Side-chain substitutions in a minibinder against a YlbF family regulator

The target was a YlbF family regulator from Verrucomicrobiales.

Target sequence: MTAIATSAIEEQLQNLCEAIAADEEVKVARANAETFLADEEAVNLYREVATTSHDLERRHRAGEIISDEEVGVYEDLQEKADSHPGIQSFQEAQQVLQRIANMVNKHVSKTLEKGRVPTAEEMSSSGGCGSGCGCH

Starting minibinder sequence: MTEEEVFDMAWEVAKEAQRNGLSQEEAEELIRELIEEAIEDEEEAEFFYEYGKEMLQFVWVAVLVLRGR

The two are predicted to dock like this:
């Protein structure tokens, strides 16, 4: 084994982290996430939509008949959330940040698994498929 | 146990897990334990666990960003 592999890894890791921090899309995503999280009303609206959606689905699957009134309340909440720019911006920010983390994890994982740098084809076929891969 | 309680649980678990250096998977296991402790019916507990896991994924990023301030 070459004697310098660990120090080279640390150097490239530092460079990667600097690139992530400098990335304009990442900077925008972080700023949008901070803005949303500071907006207590927006956070509460998102929370209410998520909790109501799951509650209604659970009860429906259990055979319960959901009243028109309950459906109407949910639809009003969903409409407010769908039109809320802060919530939209946060969801986009989540996707950006999660994509970066997933890309890094996937490359590292594949490299360790293969014992070599994976080809672009290998990255696309095993990680790019999403639900179709079998890794779920 | 209610969906609102699970959402709040995911938020608190994410904060504590990140403070203590736990992985997201370790935090998901903690949520599963808490839900199974609160819900006797296995099918209902599993359904709530899937919801809790989804909420943890959502709040995990939120807590990460807030801690970075």

Every structure described here, and every gain, loss or lack of change in binding, was estimated by computation and not measured.

The first design carried L66F, near the end of the binder's third helix, where leucine had rested against target L37. With this substitution, the binder was predicted to track the starting design closely. The phenylalanine only grazed L37, while binder F58 gained a contact with target F36. The larger side chain seemed to offer no net benefit, and leucine was retained.

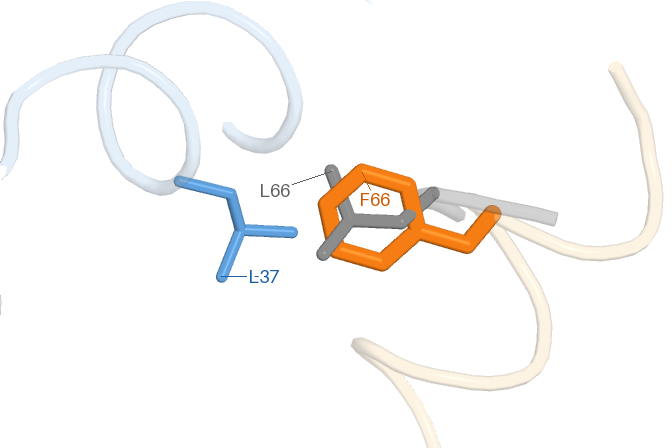
L66F beside target L37, with the old side chain in gray, the new one in orange and the target in blue. The close-ups each come from a single predicted structure, whose polar contacts are dashed; the text counts only contacts that most of the models share.

In the first helix, E3R replaced a glutamate that lay against target T51, H54 and D55, hydrogen-bonded to H54 and the D55 backbone, and formed a salt bridge with R58. The predictions marked it as a likely setback, and it was not kept. The variant could not be placed reliably on the target, but arginine would presumably turn the attraction to R58 into repulsion.

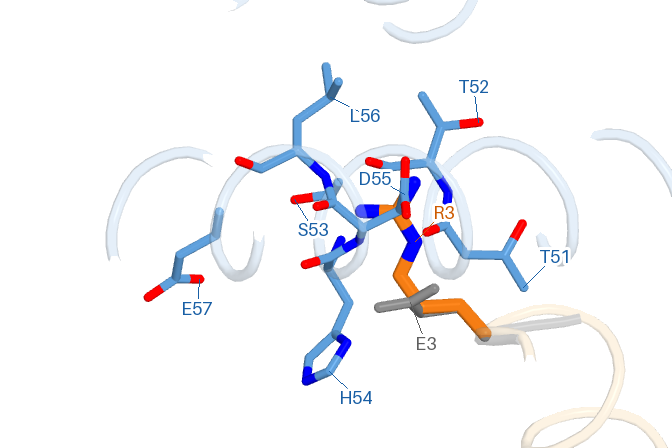
E3R laid onto the earlier design's pose, near target T51, H54 and D55.

F48D put a carboxylate in the third helix where a ring had leaned on target H54 and R58. Here predicted binding held steady. The aspartate barely reached H54, and small gains and losses of contact appeared elsewhere. The ring therefore seemed dispensable, although with nothing gained the starting sequence remained the best design so far.

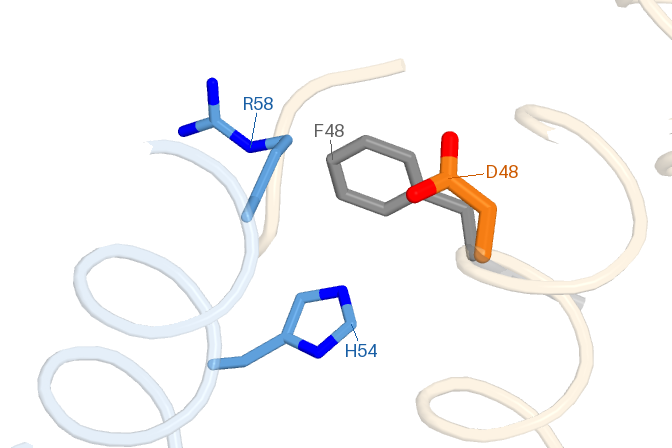
F48D with target H54 and R58.

E44D shortened a third-helix glutamate that had no lasting contact with the target. The variant was expected to bind about as well as the best design so far. Aspartate likewise made no lasting contact, consistent with a conservative change outside the interface, and it was not adopted.

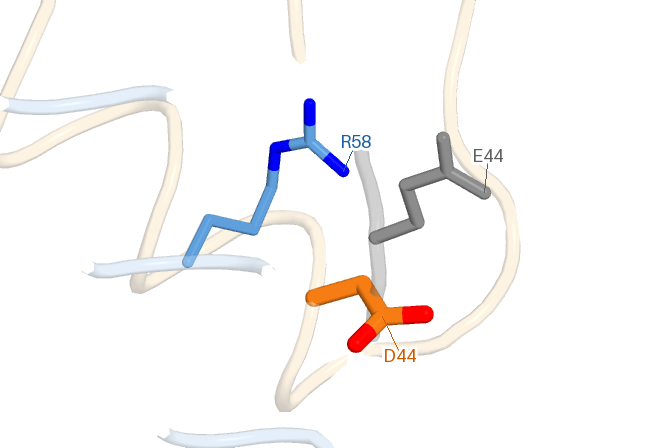
E44D shown with target R58.

At the binder's C-terminus, R69N replaced an arginine that only brushed target E34. Adding it made essentially no difference to computed binding. The asparagine hydrogen-bonded to E34, while binder F58 gained contact with target F36 and lost a backbone hydrogen bond with target Q94. These changes may have offset one another, and arginine stayed.

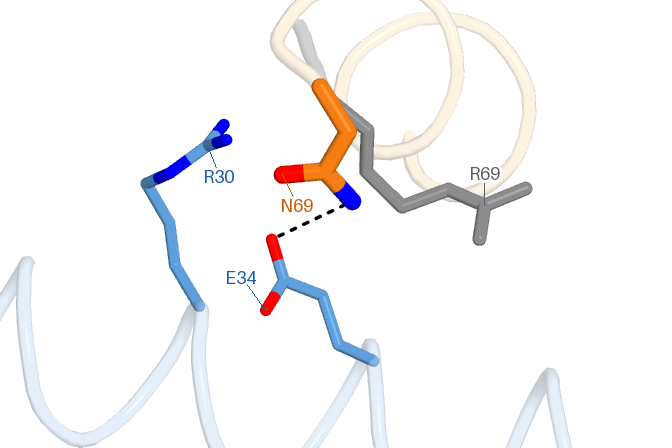
R69N with target R30 and E34.

A62L enlarged a third-helix alanine that touched target L37 and F90. With leucine included, the binder was predicted to outbind the best design so far. L62 kept both contacts and also reached target F36. Nearby, binder F58 met F36 and binder V61 met F90, although binder F7 lost touch with target Y46. Leucine probably filled hydrophobic space that a methyl group had left open, and A62L was carried forward.

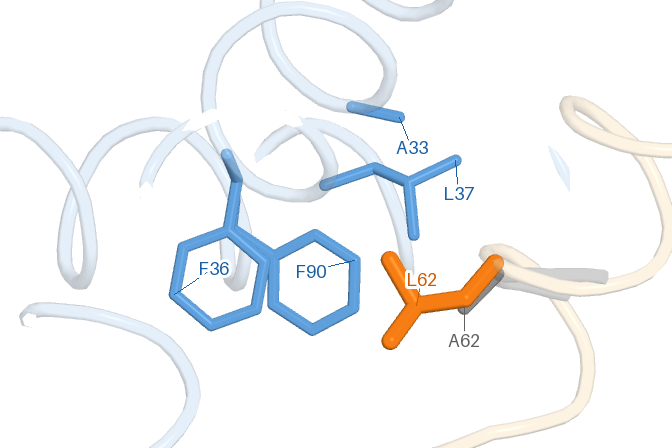
A62L among target A33, F36, L37 and F90.

E3R was then made on the A62L background, where the glutamate still touched target T51, hydrogen-bonded to H54 and paired with R58. It was judged likely to be a large setback for predicted binding and was discarded. Again no dependable pose emerged. Although target D55 placed a negative charge nearby, the result suggested that complementing H54 and R58 mattered more.

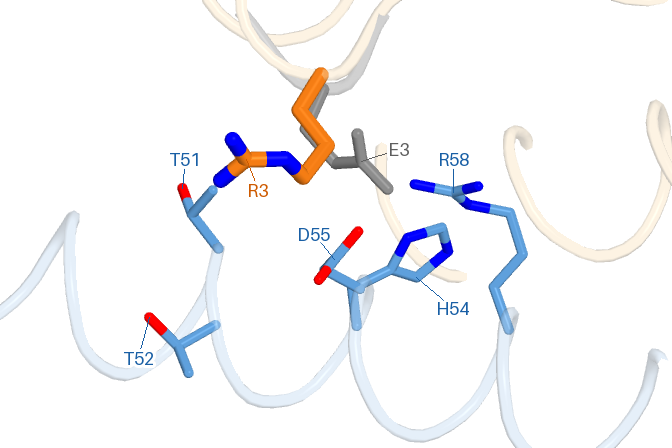
E3R superimposed on the earlier design's pose, with target T51, H54, D55 and R58.

F58D replaced a third-helix ring nestled among target F36, Y46 and F90. Here the substitution sharply lowered predicted binding. The modelled complex was too uncertain for new contacts to be assigned. Aspartate would both remove aromatic packing and bring a charge to a largely nonpolar surface, and either could have contributed. F58 was retained.

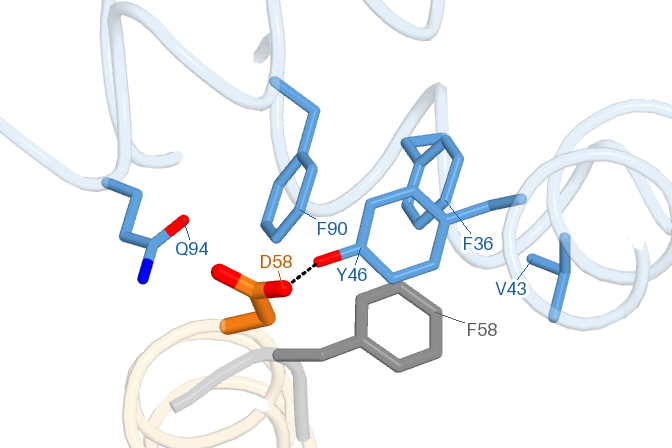
F58D with target F36, Y46, F90 and Q94.

E4L removed the charge from a first-helix glutamate that made only glancing contact with target R47. This variant was expected to bind less tightly than the best design so far and was set aside. Leucine touched R47 just as lightly, so the contacts did not explain the loss. One possibility was that the acid attracted R47 even without close pairing.

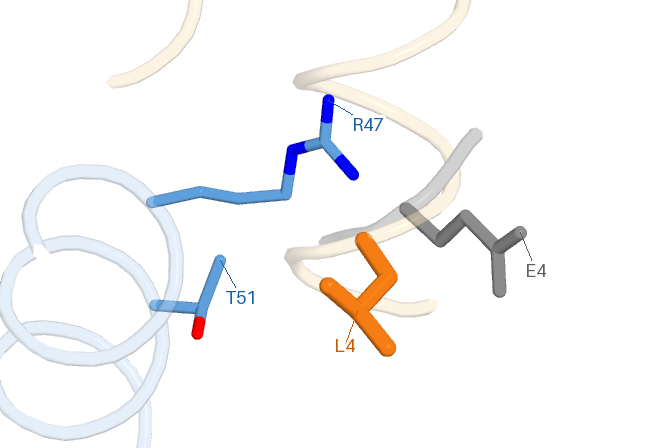
E4L near target R47 and T51.

F58I exchanged the ring lying against target F36, Y46 and F90 for a branched aliphatic side chain. Adding it was predicted to weaken binding, and it was not kept. Isoleucine still met Y46 and F90 but fell short of F36. Binder V61 also lost F90, and binder Q57 lost a backbone hydrogen bond with target Q94. Hydrophobicity alone seemed insufficient without the reach and flat face of phenylalanine.

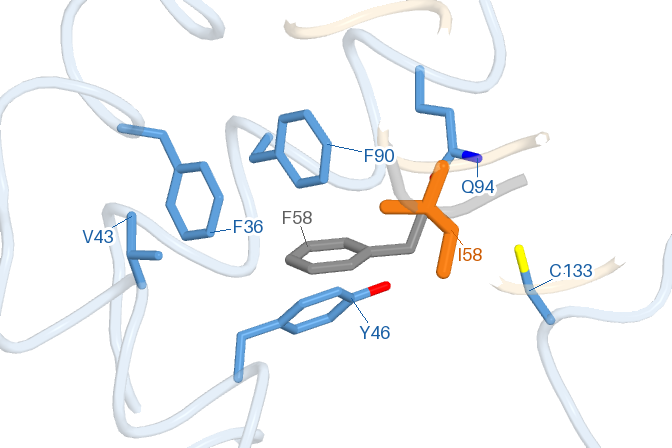
F58I among target F36, V43, Y46, F90 and Q94.

In the second helix, E25D shortened a glutamate that skimmed target G130. With aspartate there, modelled binding stayed close to that of the best design so far. The new residue had no persistent partner, suggesting that this fleeting contact with the target's tail contributed little. The substitution was not carried forward.

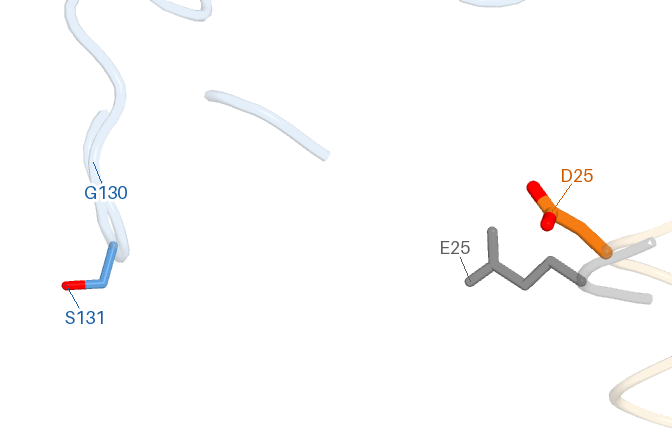
E25D with target G130 and S131.

Y51F removed the hydroxyl from a third-helix tyrosine that lay across target A50, T51 and H54. The predictions marked it as a likely large improvement. Phenylalanine kept the same neighbours, and binder E4 gained a salt bridge with target R47. A hydroxyl must shed water to enter an interface, so the plain ring may have provided the same packing at lower cost. Y51F joined A62L in the best design so far.

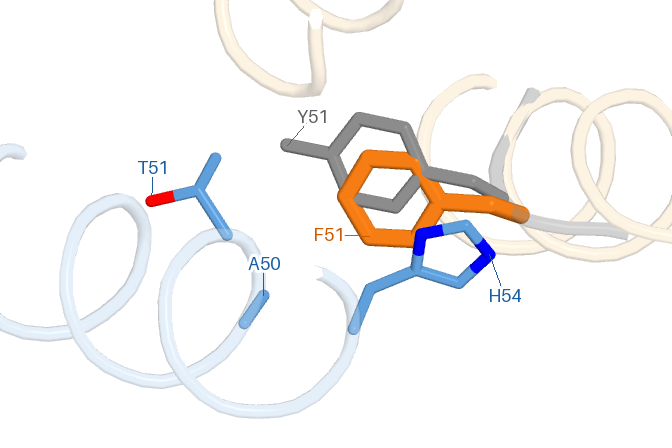
Y51F against target A50, T51 and H54.

L62P placed proline where leucine had contacted target F36, L37 and F90. Here computed binding fell steeply, and leucine was kept. Proline touched only F90, and contacts shifted along the interface, with binder M55 leaving target A50 and binder Q57 losing its hydrogen bond with target Q94. Lacking a backbone amide hydrogen, proline probably disturbed the third helix as well as covering less of the hydrophobic patch.

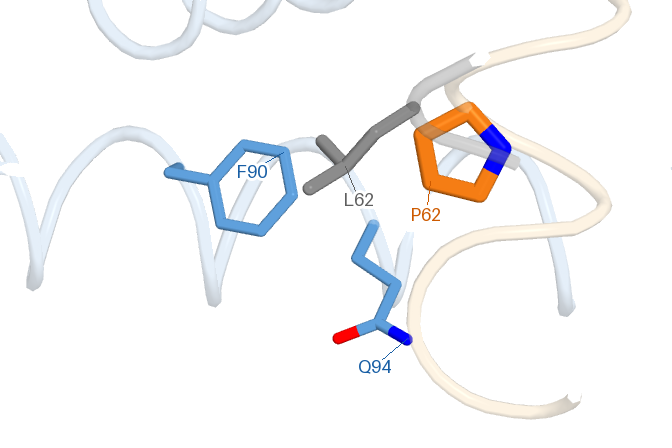
L62P with target F90 and Q94, the old binder laid onto the new pose.

The next design combined E4D and F7Y in the first helix, where the glutamate paired with target R47 and the phenylalanine rested on that same arginine. The variant was expected to bind more tightly than the best design so far, and both substitutions were carried forward. D4 preserved the salt bridge and Y7 the packing, so the contacts offered no clear explanation. A shorter acid or a more polar ring might have suited R47, but neither substitution could be credited separately.

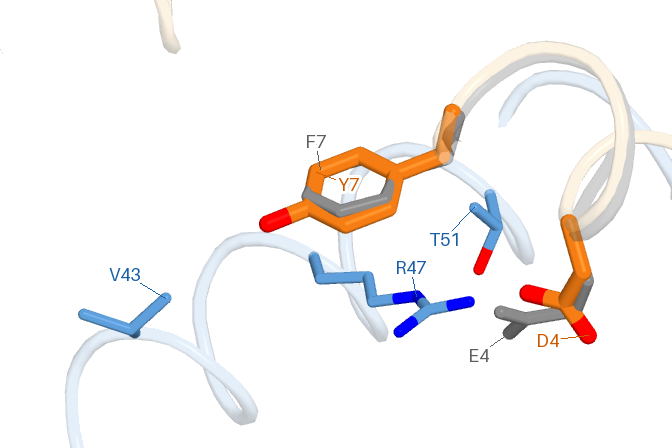
E4D and F7Y with target V43, R47 and T51.

On this background, F51Y returned the hydroxyl to the ring contacting target A50, T51 and H54. Adding it was predicted to make binding much weaker. Tyrosine kept those contacts and hydrogen-bonded to T51, while binder D8 lost its salt bridge with target R47. The new hydrogen bond apparently did not repay the cost of accommodating the hydroxyl. Both directions of the exchange thus favored phenylalanine, which stayed.

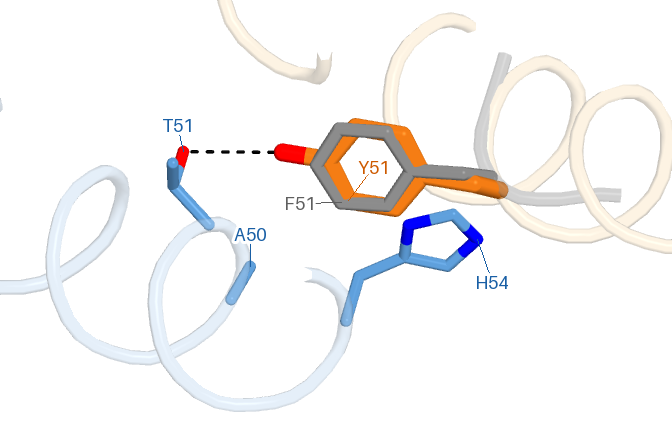
F51Y against target A50, T51 and H54.

E3T put a short, neutral side chain in place of the glutamate that touched target T51 and D55, hydrogen-bonded to H54 and paired with R58. With threonine included, the binder was predicted to underperform the best design so far. T3 kept the packing and hydrogen-bonded to D55, but gave up the bonds to H54 and R58. Binder F47 and F48 also lost interactions with H54. As with E3R, the missing carboxylate was a plausible cause, and glutamate was retained.

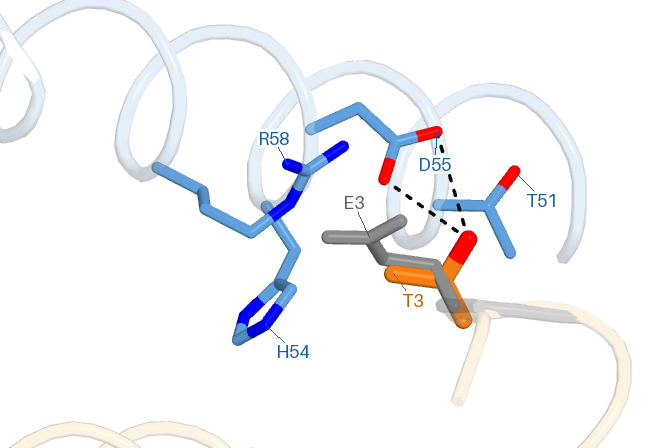
E3T with target T51, H54, D55 and R58.

D4W and L66F were introduced together, replacing the aspartate paired with target R47 and the leucine resting on target L37. The pair was a likely setback for predicted binding and was not adopted. The binder took a different pose, with its W4 against target E34, L37 and A38 and its F66 against target A21. Because L66F alone had been neutral on the starting background, suspicion fell on the trade of an acid for a bulky ring, although D4W was never tested alone.

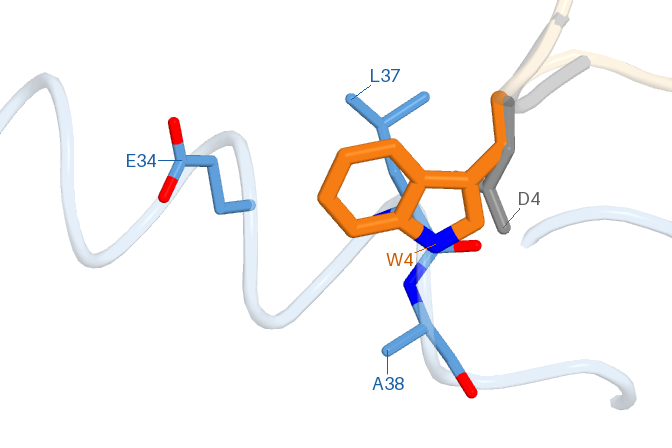
D4W with target E34, L37 and A38, the old binder laid onto the new pose.

L62I swapped the leucine contacting target F36, L37 and F90 for its isomer. Here predicted binding dropped greatly, and leucine stayed. Isoleucine held L37 and F90 but missed F36, and binder V65 lost contact with target A33. Branching next to the backbone probably fitted the site poorly. Of alanine, proline, isoleucine and leucine at this position, only leucine reached F36.

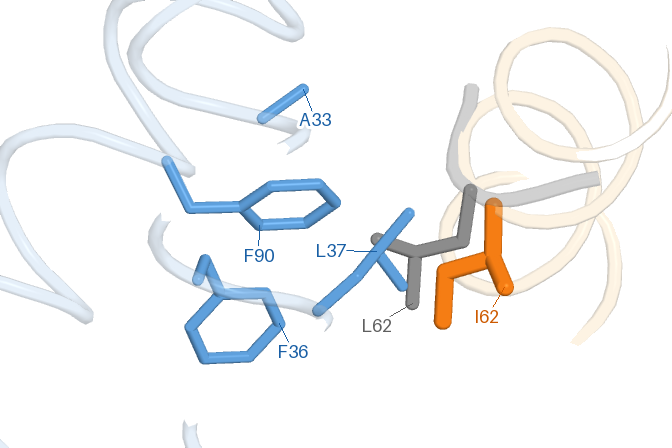
L62I among target A33, F36, L37 and F90.

The best design overall carried E4D, F7Y, Y51F and A62L. It was predicted to bind far better than the starting design, and its interface was modelled with confidence.

Final minibinder sequence: MTEDEVYDMAWEVAKEAQRNGLSQEEAEELIRELIEEAIEDEEEAEFFYEFGKEMLQFVWVLVLVLRGR

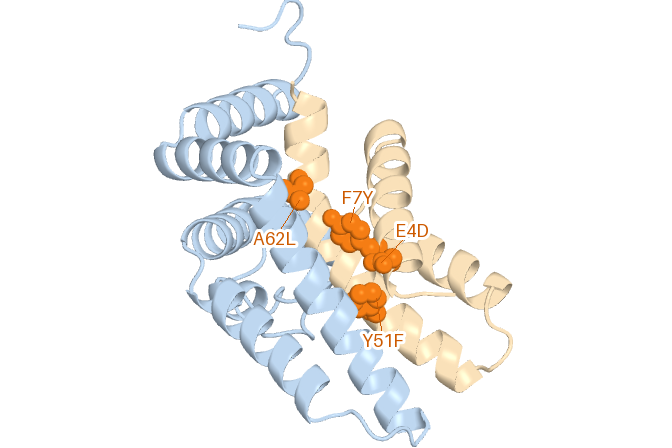
The final complex, with the target in pale blue, the binder in pale orange and the side chains changed by E4D, F7Y, Y51F and A62L as orange spheres.

Taken together, the predictions favored a binder whose third helix presented nonpolar side chains of particular shapes. Phenylalanine at binder position 58 and leucine at 62 covered the target patch formed by F36, L37, Y46 and F90, flanked by binder V61, V65 and L66. At binder position 51, phenylalanine was strongly preferred to tyrosine against target A50, T51 and H54. From the first helix, the predictions favored acids facing the target's arginines: glutamate at position 3 for H54 and R58, and an acid at position 4 for R47. The best arrangement examined around R47 combined binder D4 with Y7, alongside the unchanged D8.

Binder positions 25, 44, 48, 66 and 69 each tolerated the single substitution tried, without predicted benefit. The changes to avoid, by the same predictions, were removing or reversing the charge at position 3, making position 4 hydrophobic, adding a hydroxyl to the ring at 51, replacing the ring at 58 with aspartate or isoleucine, and exchanging the leucine at 62 for a smaller, β-branched or helix-breaking residue.